# Designing a minibinder for phospho-2-dehydro-3-deoxyheptonate aldolase

The target is bacterial phospho-2-dehydro-3-deoxyheptonate aldolase.

Target sequence: MLKRGLSATFEEWVMSAEYIMASGNPNVILCERGVRTFETYTRNTLDLQAIPVIKKLTHLPIIIDPSHAGGKWWLVEPMAKAAVAAGCDGLMIEVHNSPETALCDGPQSLKPEKYTQLIEQIKEIGKIVGKEV

Starting binder sequence: GMHTIVARSPSLTETLYADFDADPWTPDEVRELFRIHRRAGYRPEIVDDATGARYEVDARGEIRRIPR

Structure prediction before any mutation:
């Protein structure tokens, strides 16, 4: 899995993937996890436009990591749904059974109950957007 | 340590990667997280991120290491 650098352009990110493939590893999956911008309220800015751009420029799978991008648990559900609606190939989500006891990672983690609701909802969203099934 | 459930759809439209810290989780909580993915139509397996060891939950609900 090749995570986008915080300041990486699409060209730089794709060139890194091509280098890895040329070195003998054809199994590259791209991961969008937010880029650094002028916005300071969220940890990073999740660039959902990467989904259609990468699918146009490459044949590589792209997954979205909304947990690390915003750094806030309440951003995860809407960003995951938007990513599925935009046609992502997968999601990376942080899950924690007791976020209140986790001093560092609790703020970006979903409880299992919220995660259960989310994965059921994203299956329905995938159906609605015609998914290239 | 950190673990990941890697859950593929039979249609291959999307893959879910659920990161979790197994140390605060009971085995019953891990089994339930696995069942959640199965109920949604995914084929999950568990990966220990530190060792690469792979696990499944069998038909009897037991967490079993997948041999190499």
């Amino acid at each position: 899995m090749l995570k986008r650098g915080l300041s990486a352009t699409f060209e730089e990110w794709v060139m890194s993937a091509e280098y890895i493939m040329a070195s003998g590893n054809p199994n590259v999956i791209l991961c969008e996890r937010g880029v650094r911008t002028f916005e300071t309220y969220t940890r990073n800015t999740l660039d959902l436009q990467a989904i259609p751009v990468i699918k146009k420029l490459t044949h590589l799978p792209i997954i979205i990591d909304p947990s690390h991008a915003g750094g806030k648990w309440w951003l995860v559900e809407p960003m995951a749904k938007a990513a599925v609606a935009a046609g992502c190939d997968g999601l990376m989500i942080e899950v924690h059974n007791s976020p209140e006891t986790a001093l560092c990672d609790g703020p970006q983690s979903l409880k299992p109950e919220k995660y259960t609701q989310l994965i059921e909802q994203i299956k329905e969203i995938g159906k609605i957007v015609g998914k290239e099934v | 340590g950190m673990h990941t459930i890697v859950a593929r759809s039979p249609s291959l439209t999307e893959t879910l990667y659920a990161d979790f810290d197994a140390d605060p989780w009971t085995p019953d909580e891990v089994r339930e997280l696995f069942r959640i993915h199965r109920r949604a139509g995914y084929r999950p397996e568990i990966v220990d991120d530190a060792t690469g060891a792979r696990y499944e939950v069998d038909a009897r609900g037991e967490i079993r290491r997948i041999p190499r």

Every structure and effect described here comes from computational prediction rather than measurement.

## Y to W at position 17, I to L at position 36

True or false: with these substitutions, the binder is predicted to bind less well than the baseline, the best design so far.

Result: True, far less well, so the starting design remains the baseline. Binder Y17 lies on a strand that pairs with the target's backbone, its ring against target M1, I63, L91 and M92. Binder I36, on the helix, meets target T116. The candidate has no reliable pose. Tryptophan may be too bulky here, but either substitution could be responsible.

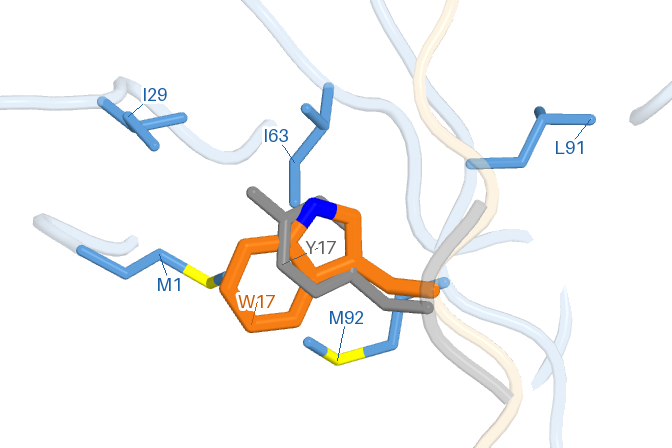
Y to W at position 17 near target M1, I63, L91 and M92, with the old side chain gray, the new one orange and target residues blue. Dashes in these pictures mark polar contacts in a single prediction; the description keeps to bonds found in a majority of the models.

## A to T at position 18, Y to R at position 42

True or false: this pair would cost the binder some predicted binding.

Result: True; much is lost. In the baseline, binder A18 sits against target Y115 and binder Y42 against target K123. The candidate cannot be placed confidently. Branched threonine may crowd Y115, and arginine may repel the lysine.

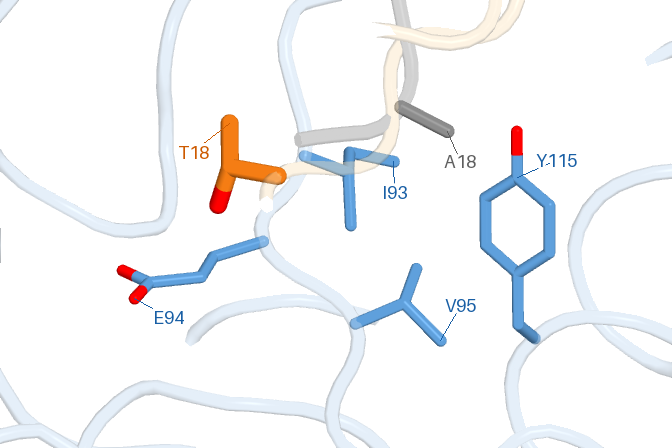
A to T at position 18, overlaid on the baseline pose near target I93, V95 and Y115.

## A to G at position 18, L to F at position 33

Do these substitutions cost us anything in predicted binding?

Result: Yes, a great deal. Binder A18 and L33 both touch target Y115, from the strand and helix respectively. No dependable pose shows the new contacts, but glycine could loosen the strand while phenylalanine overfills the space.

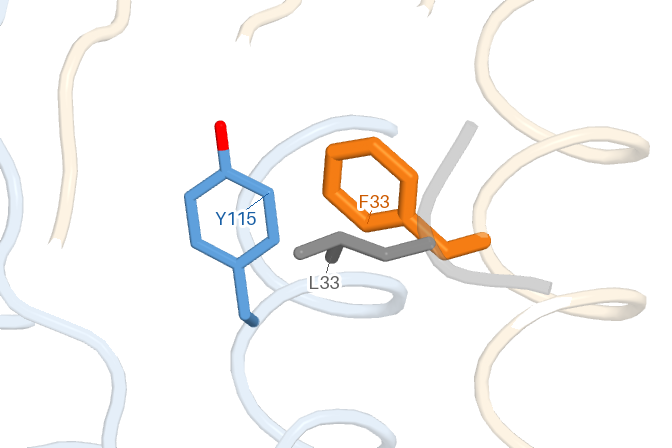
L to F at position 33 beside target Y115.

## Y to D at position 42

Is this binder improved by aspartate at position 42?

Result: It appears not; predicted binding worsens. Binder Y42 rests its ring on target K123 from a loop. Aspartate could in principle pair with that lysine, yet no convincing pose emerges, suggesting that the ring's broad surface serves better than a charge.

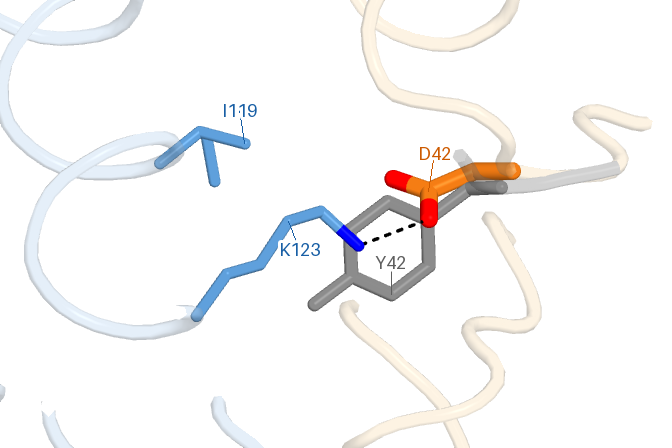
Y to D at position 42 near target I119 and K123.

## L to Y at position 16, Y to R at position 17

True or false: these substitutions would boost the binder's predicted affinity.

Result: False; it falls sharply. Binder L16 meets target L91 and I119, and binder Y17 covers another nonpolar patch. The candidate's placement is uncertain, but a larger ring and a positive charge plausibly suit these surfaces poorly.

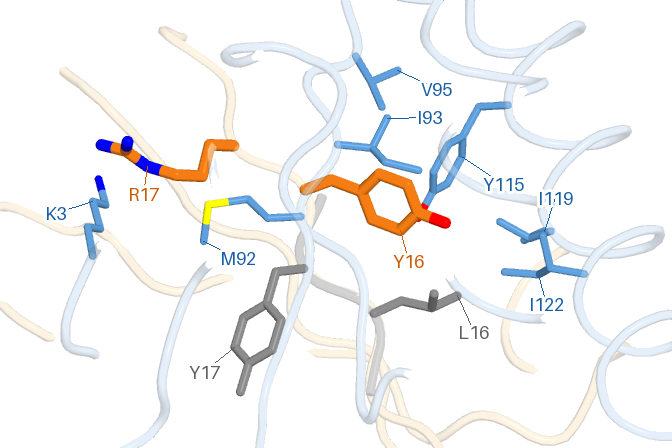
L to Y at position 16 and Y to R at position 17, overlaid on the baseline pose near target M92, Y115 and I119.

## E to K at position 14, A to L at position 18

True or false: with this pair, the binder is no longer expected to bind as well as the baseline.

Result: True, by a wide margin. Binder E14, in a loop, only grazes target D89 and G90, while binder A18 tucks against target Y115. The new contacts are unresolved. Leucine may not fit alanine's space, though the charge reversal could also contribute.

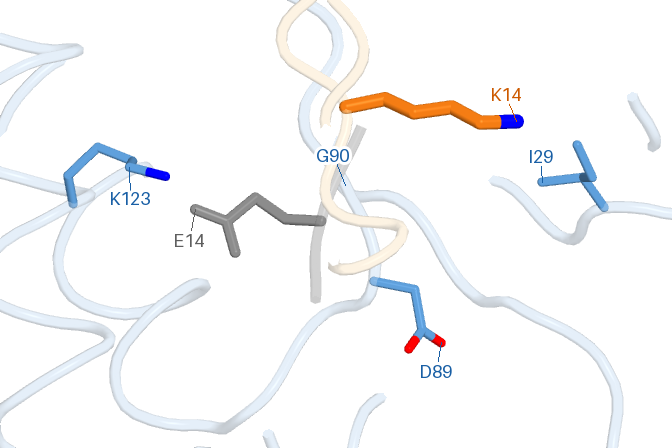
E to K at position 14, overlaid on the baseline pose near target D89 and G90.

## L to F at position 16, L to Y at position 33

True or false: these aromatic substitutions would cost the binder some predicted binding.

Result: True; the loss is large. Between them, the binder's two leucines contact target L91, I119 and Y115. Rigid rings may crowd this region, although there is no trustworthy pose to confirm it.

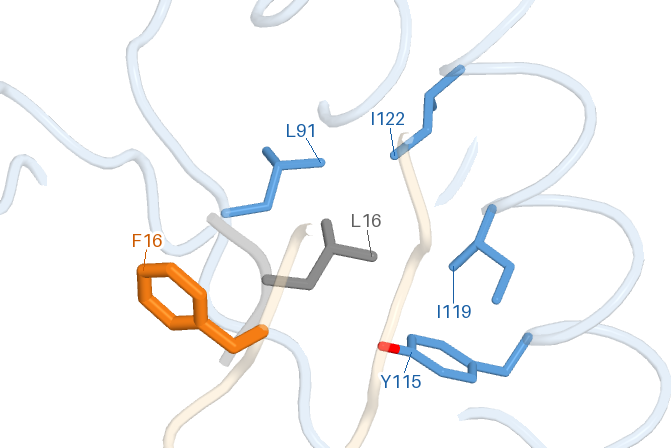
L to F at position 16, overlaid on the baseline pose near target L91, Y115 and I119.

## T to Y at position 15, H to V at position 37

Does this pair cost us anything in modelled binding?

Result: Yes, it drops steeply. Binder T15 makes backbone hydrogen bonds with target D89 and L91, and binder H37 hydrogen-bonds to target Y115 from the helix. The candidate finds no clear placement. Valine's side chain cannot replace histidine's bond, which may explain part of the loss.

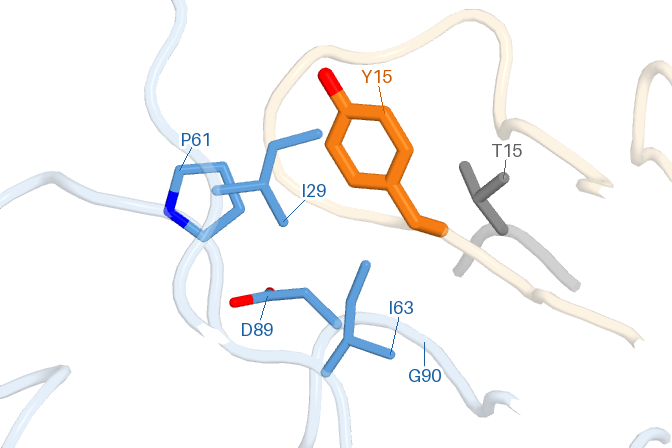
T to Y at position 15 near target I29, D89 and G90.

## Y to E at position 17, A to K at position 18

Is this binder improved by two charges in its strand?

Result: It appears not; predicted binding is far worse. Glutamate replaces the ring covering target M1, I63, L91 and M92, and lysine replaces the methyl beside target Y115. No reliable pose results, perhaps because burying charges here is costly.

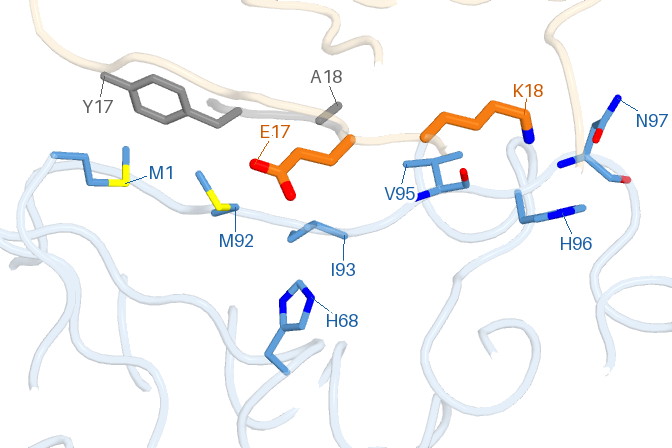
Y to E at position 17 and A to K at position 18, overlaid on the baseline pose near target M1, M92 and V95.

## W to L at position 25

True or false: leucine at position 25 would boost predicted affinity.

Result: False; it goes down, and the starting design is still the baseline. Binder W25, in a loop, lies against target V95, H96 and N97. Leucine leaves the pose uncertain, suggesting that this version of the binder relies on that broad contact.

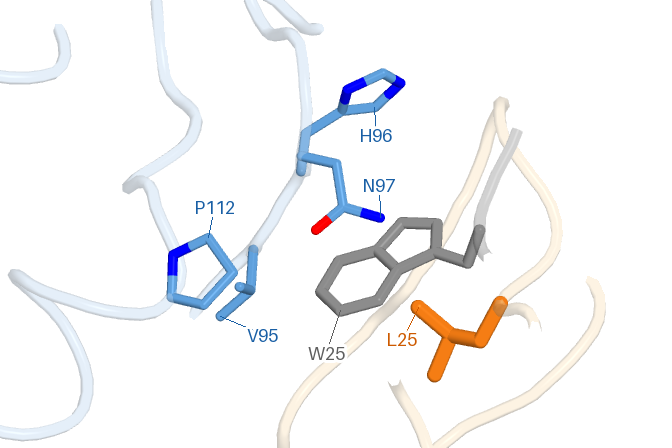
W to L at position 25 near target V95, H96 and N97.

## M to R at position 2, D to E at position 19

True or false: with these substitutions, predicted binding falls short of the baseline.

Result: False; it is far better, and both enter the baseline. Binder M2 has no steady contact, whereas R2 forms salt bridges with target E94 and D105. Binder E19 keeps the backbone bonds to target I93 and V95 and adds packing against M92 and E94, despite nearing the target's like-charged D65. Binder L33 also reaches target V95. Either substitution, or both, may drive the gain.

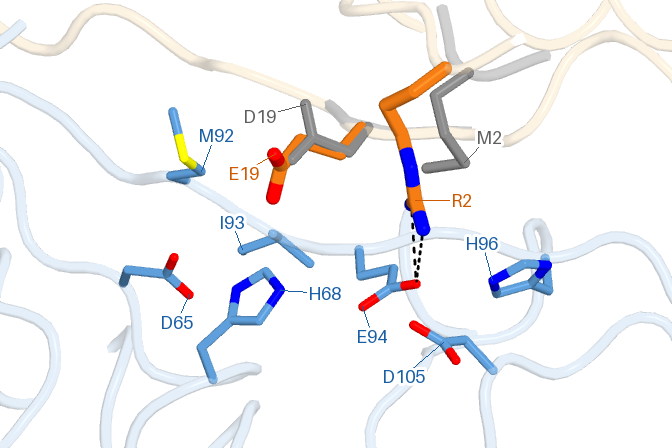
M to R at position 2 and D to E at position 19 near target D65, M92, E94 and D105.

## P to A at position 24

True or false: alanine at position 24 would cost some predicted binding.

Result: False; binding is retained, and the baseline stays. Binder P24 has no lasting target contact, and A24 merely brushes target H96 and N97. This loop position seems peripheral.

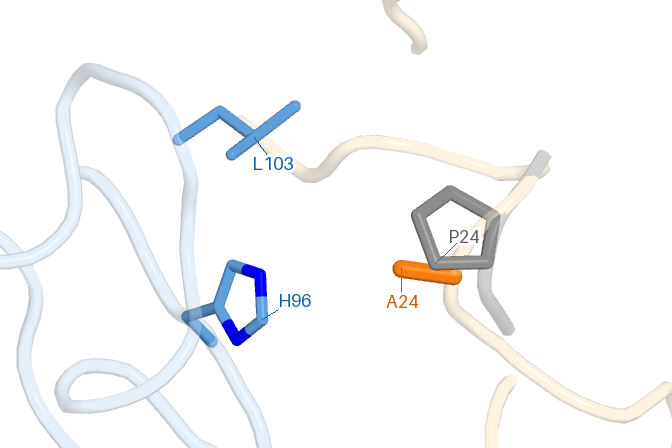
P to A at position 24 near target H96 and L103.

## T to P at position 15, P to A at position 24

Does this combination cost us anything in predicted binding?

Result: Yes, binding is lost. Binder P15 keeps the backbone bond to target L91 but loses the one to D89, while binder A24 gains a backbone bond to target N97. Since A24 alone is neutral, proline is the likely cause: it lacks the backbone NH used in strand pairing.

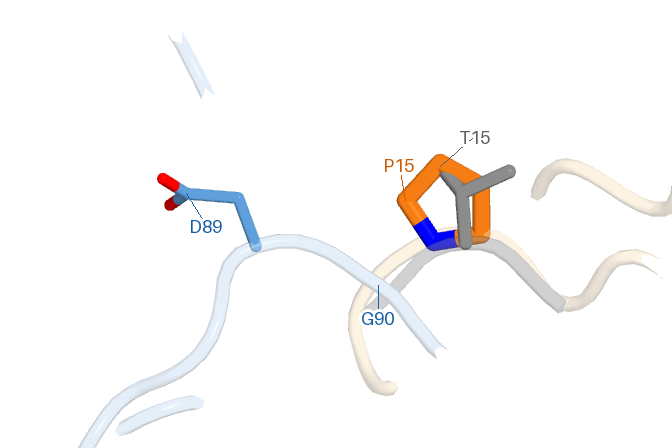
T to P at position 15 near target D89 and G90.

## L to I at position 16

Is this binder improved by isoleucine at position 16?

Result: It appears not; predicted binding hardly changes, and L16 stays. Binder I16 still meets target L91 and I119 and adds I122, while binder Y17 loses its packing against target L91. The site seems to accept either shape.

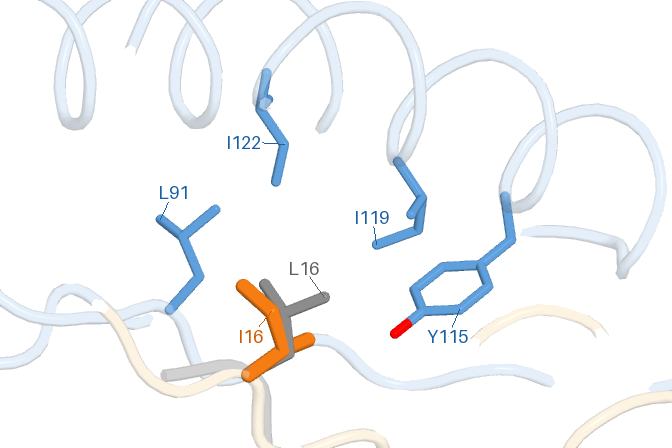
L to I at position 16 near target L91, I119 and I122.

## L to G at position 12, E to V at position 19

True or false: this pair would boost the binder's predicted affinity.

Result: True, it goes up, and both are carried forward. Binder V19 preserves the backbone bonds and the packing against target M92 and E94, without putting a negative charge near target D65. In the binder's loop, G12 gives up leucine's contact with target K123, while S9 and T13 gain contacts with target V133 and E132 respectively. Charge relief and loop flexibility are both plausible causes.

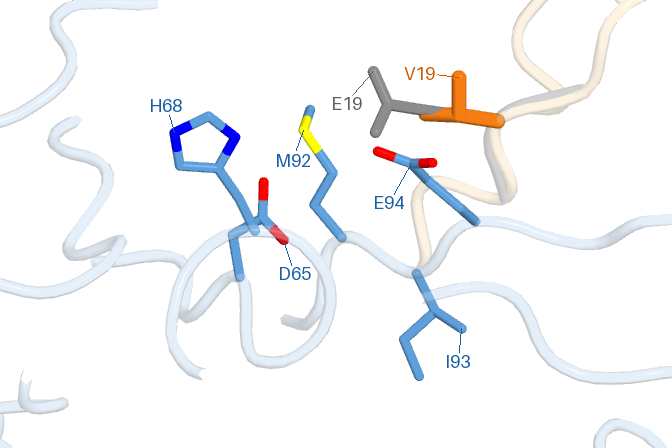
E to V at position 19 near target D65, M92 and E94.

## E to F at position 14

True or false: with phenylalanine at position 14, the binder is predicted to bind less well than the baseline.

Result: False; it is predicted to bind better and becomes the baseline. Binder E14 only skims target D89 and V133. F14 nestles among target V84, C88, D89, G90, L91, I122 and V133, and binder S9 and S11 gain hydrogen bonds to target E132. Filling this largely nonpolar pocket probably explains the gain.

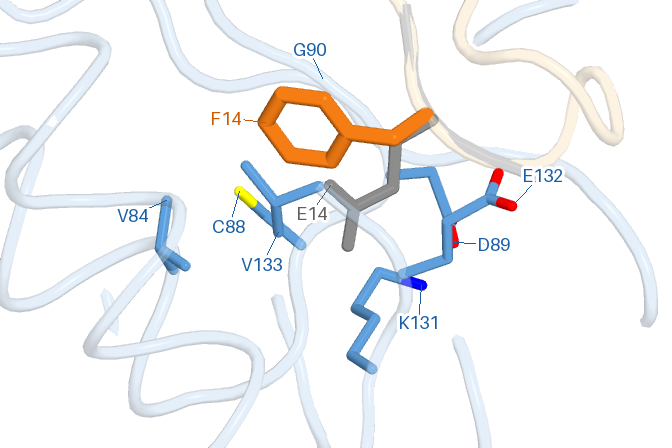
E to F at position 14 near target V84, C88, D89 and V133.

## V to N at position 19, Y to F at position 42

True or false: these substitutions would cost some predicted binding.

Result: False; binding is retained, though neither is adopted. Binder N19 makes the same contacts as valine, and binder F42 rests on target V133 as Y42 now does. The tyrosine hydroxyl appears dispensable.

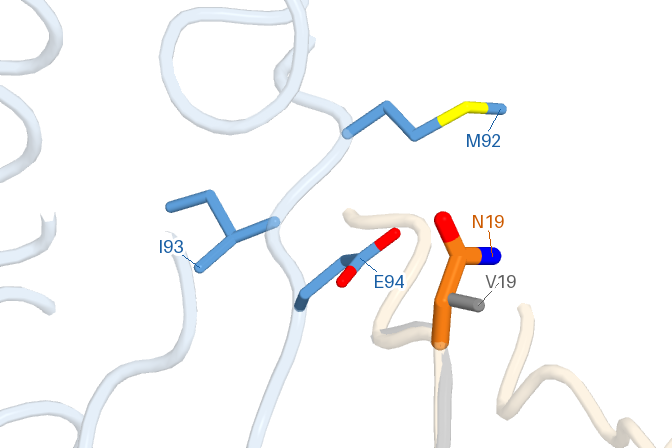
V to N at position 19 near target M92, I93 and E94.

## L to Q at position 16, I to M at position 36

Does this pair cost us anything in predicted binding?

Result: No cost; binding holds, and the baseline is unchanged. Binder Q16 keeps leucine's contacts and hydrogen-bonds to target Y115 and the L91 backbone, possibly offsetting the burial of its amide. Binder M36 settles against target Y115 and T116, where I36 has only glancing contact.

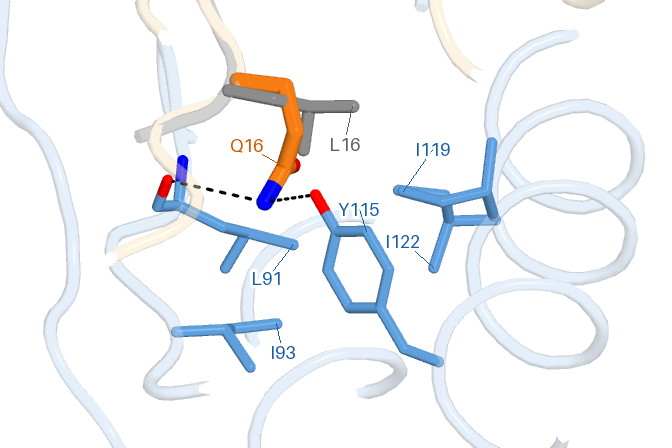
L to Q at position 16 near target L91, Y115 and I119.

## S to D at position 11, W to P at position 25

Is this binder improved by these loop substitutions?

Result: It appears not; predicted binding stays level, and neither is kept. Binder D11 loses serine's hydrogen bonds to target E132 and sets a like charge against it. Binder P25 loses tryptophan's contacts with target V95, H96 and N97. The contacts do not explain this tolerance. Given the earlier loss with leucine, gains elsewhere may have made W25 less important.

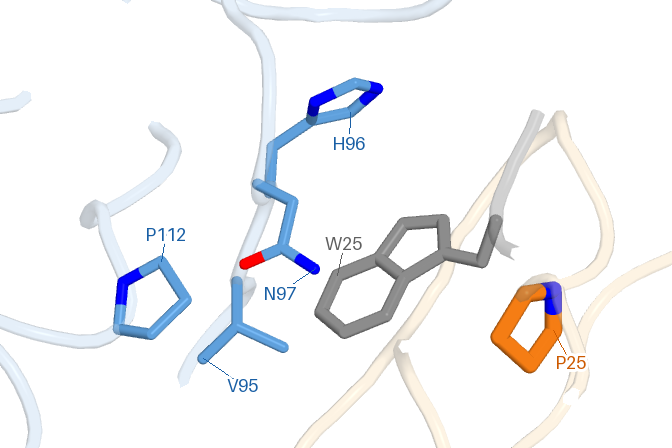
W to P at position 25 near target V95, H96 and N97.

## What this target wants from a binder

The best design overall carries M to R at position 2, L to G at position 12, E to F at position 14 and D to V at position 19. It is predicted to bind far better than the start.

Final binder sequence: GRHTIVARSPSGTFTLYAVFDADPWTPDEVRELFRIHRRAGYRPEIVDDATGARYEVDARGEIRRIPR

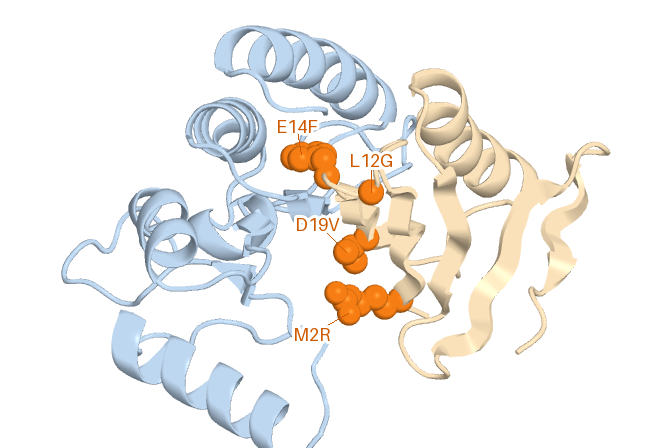
The final complex, with the target pale blue, the binder pale orange and side chains that differ from the start as orange spheres.

The predictions favor a binder strand, positions 15 to 19, whose backbone pairs with target D89, L91, I93 and V95. Around it, they favor phenylalanine at 14, a medium-sized side chain at 16, tyrosine at 17, alanine at 18 and an uncharged residue at 19. Binder L33 and H37 hold target Y115, and an aromatic ring suits position 42. Binder R2 and G12 arrive in successful pairs, but neither is tested alone, and R2's salt bridges are absent from the final model.

The predictions disfavor proline at 15, aspartate at 42 and, in the starting design, leucine at 25. Evidence from paired substitutions also warns against rings at 16 or 33, charges at 17, and replacing the small alanine at 18.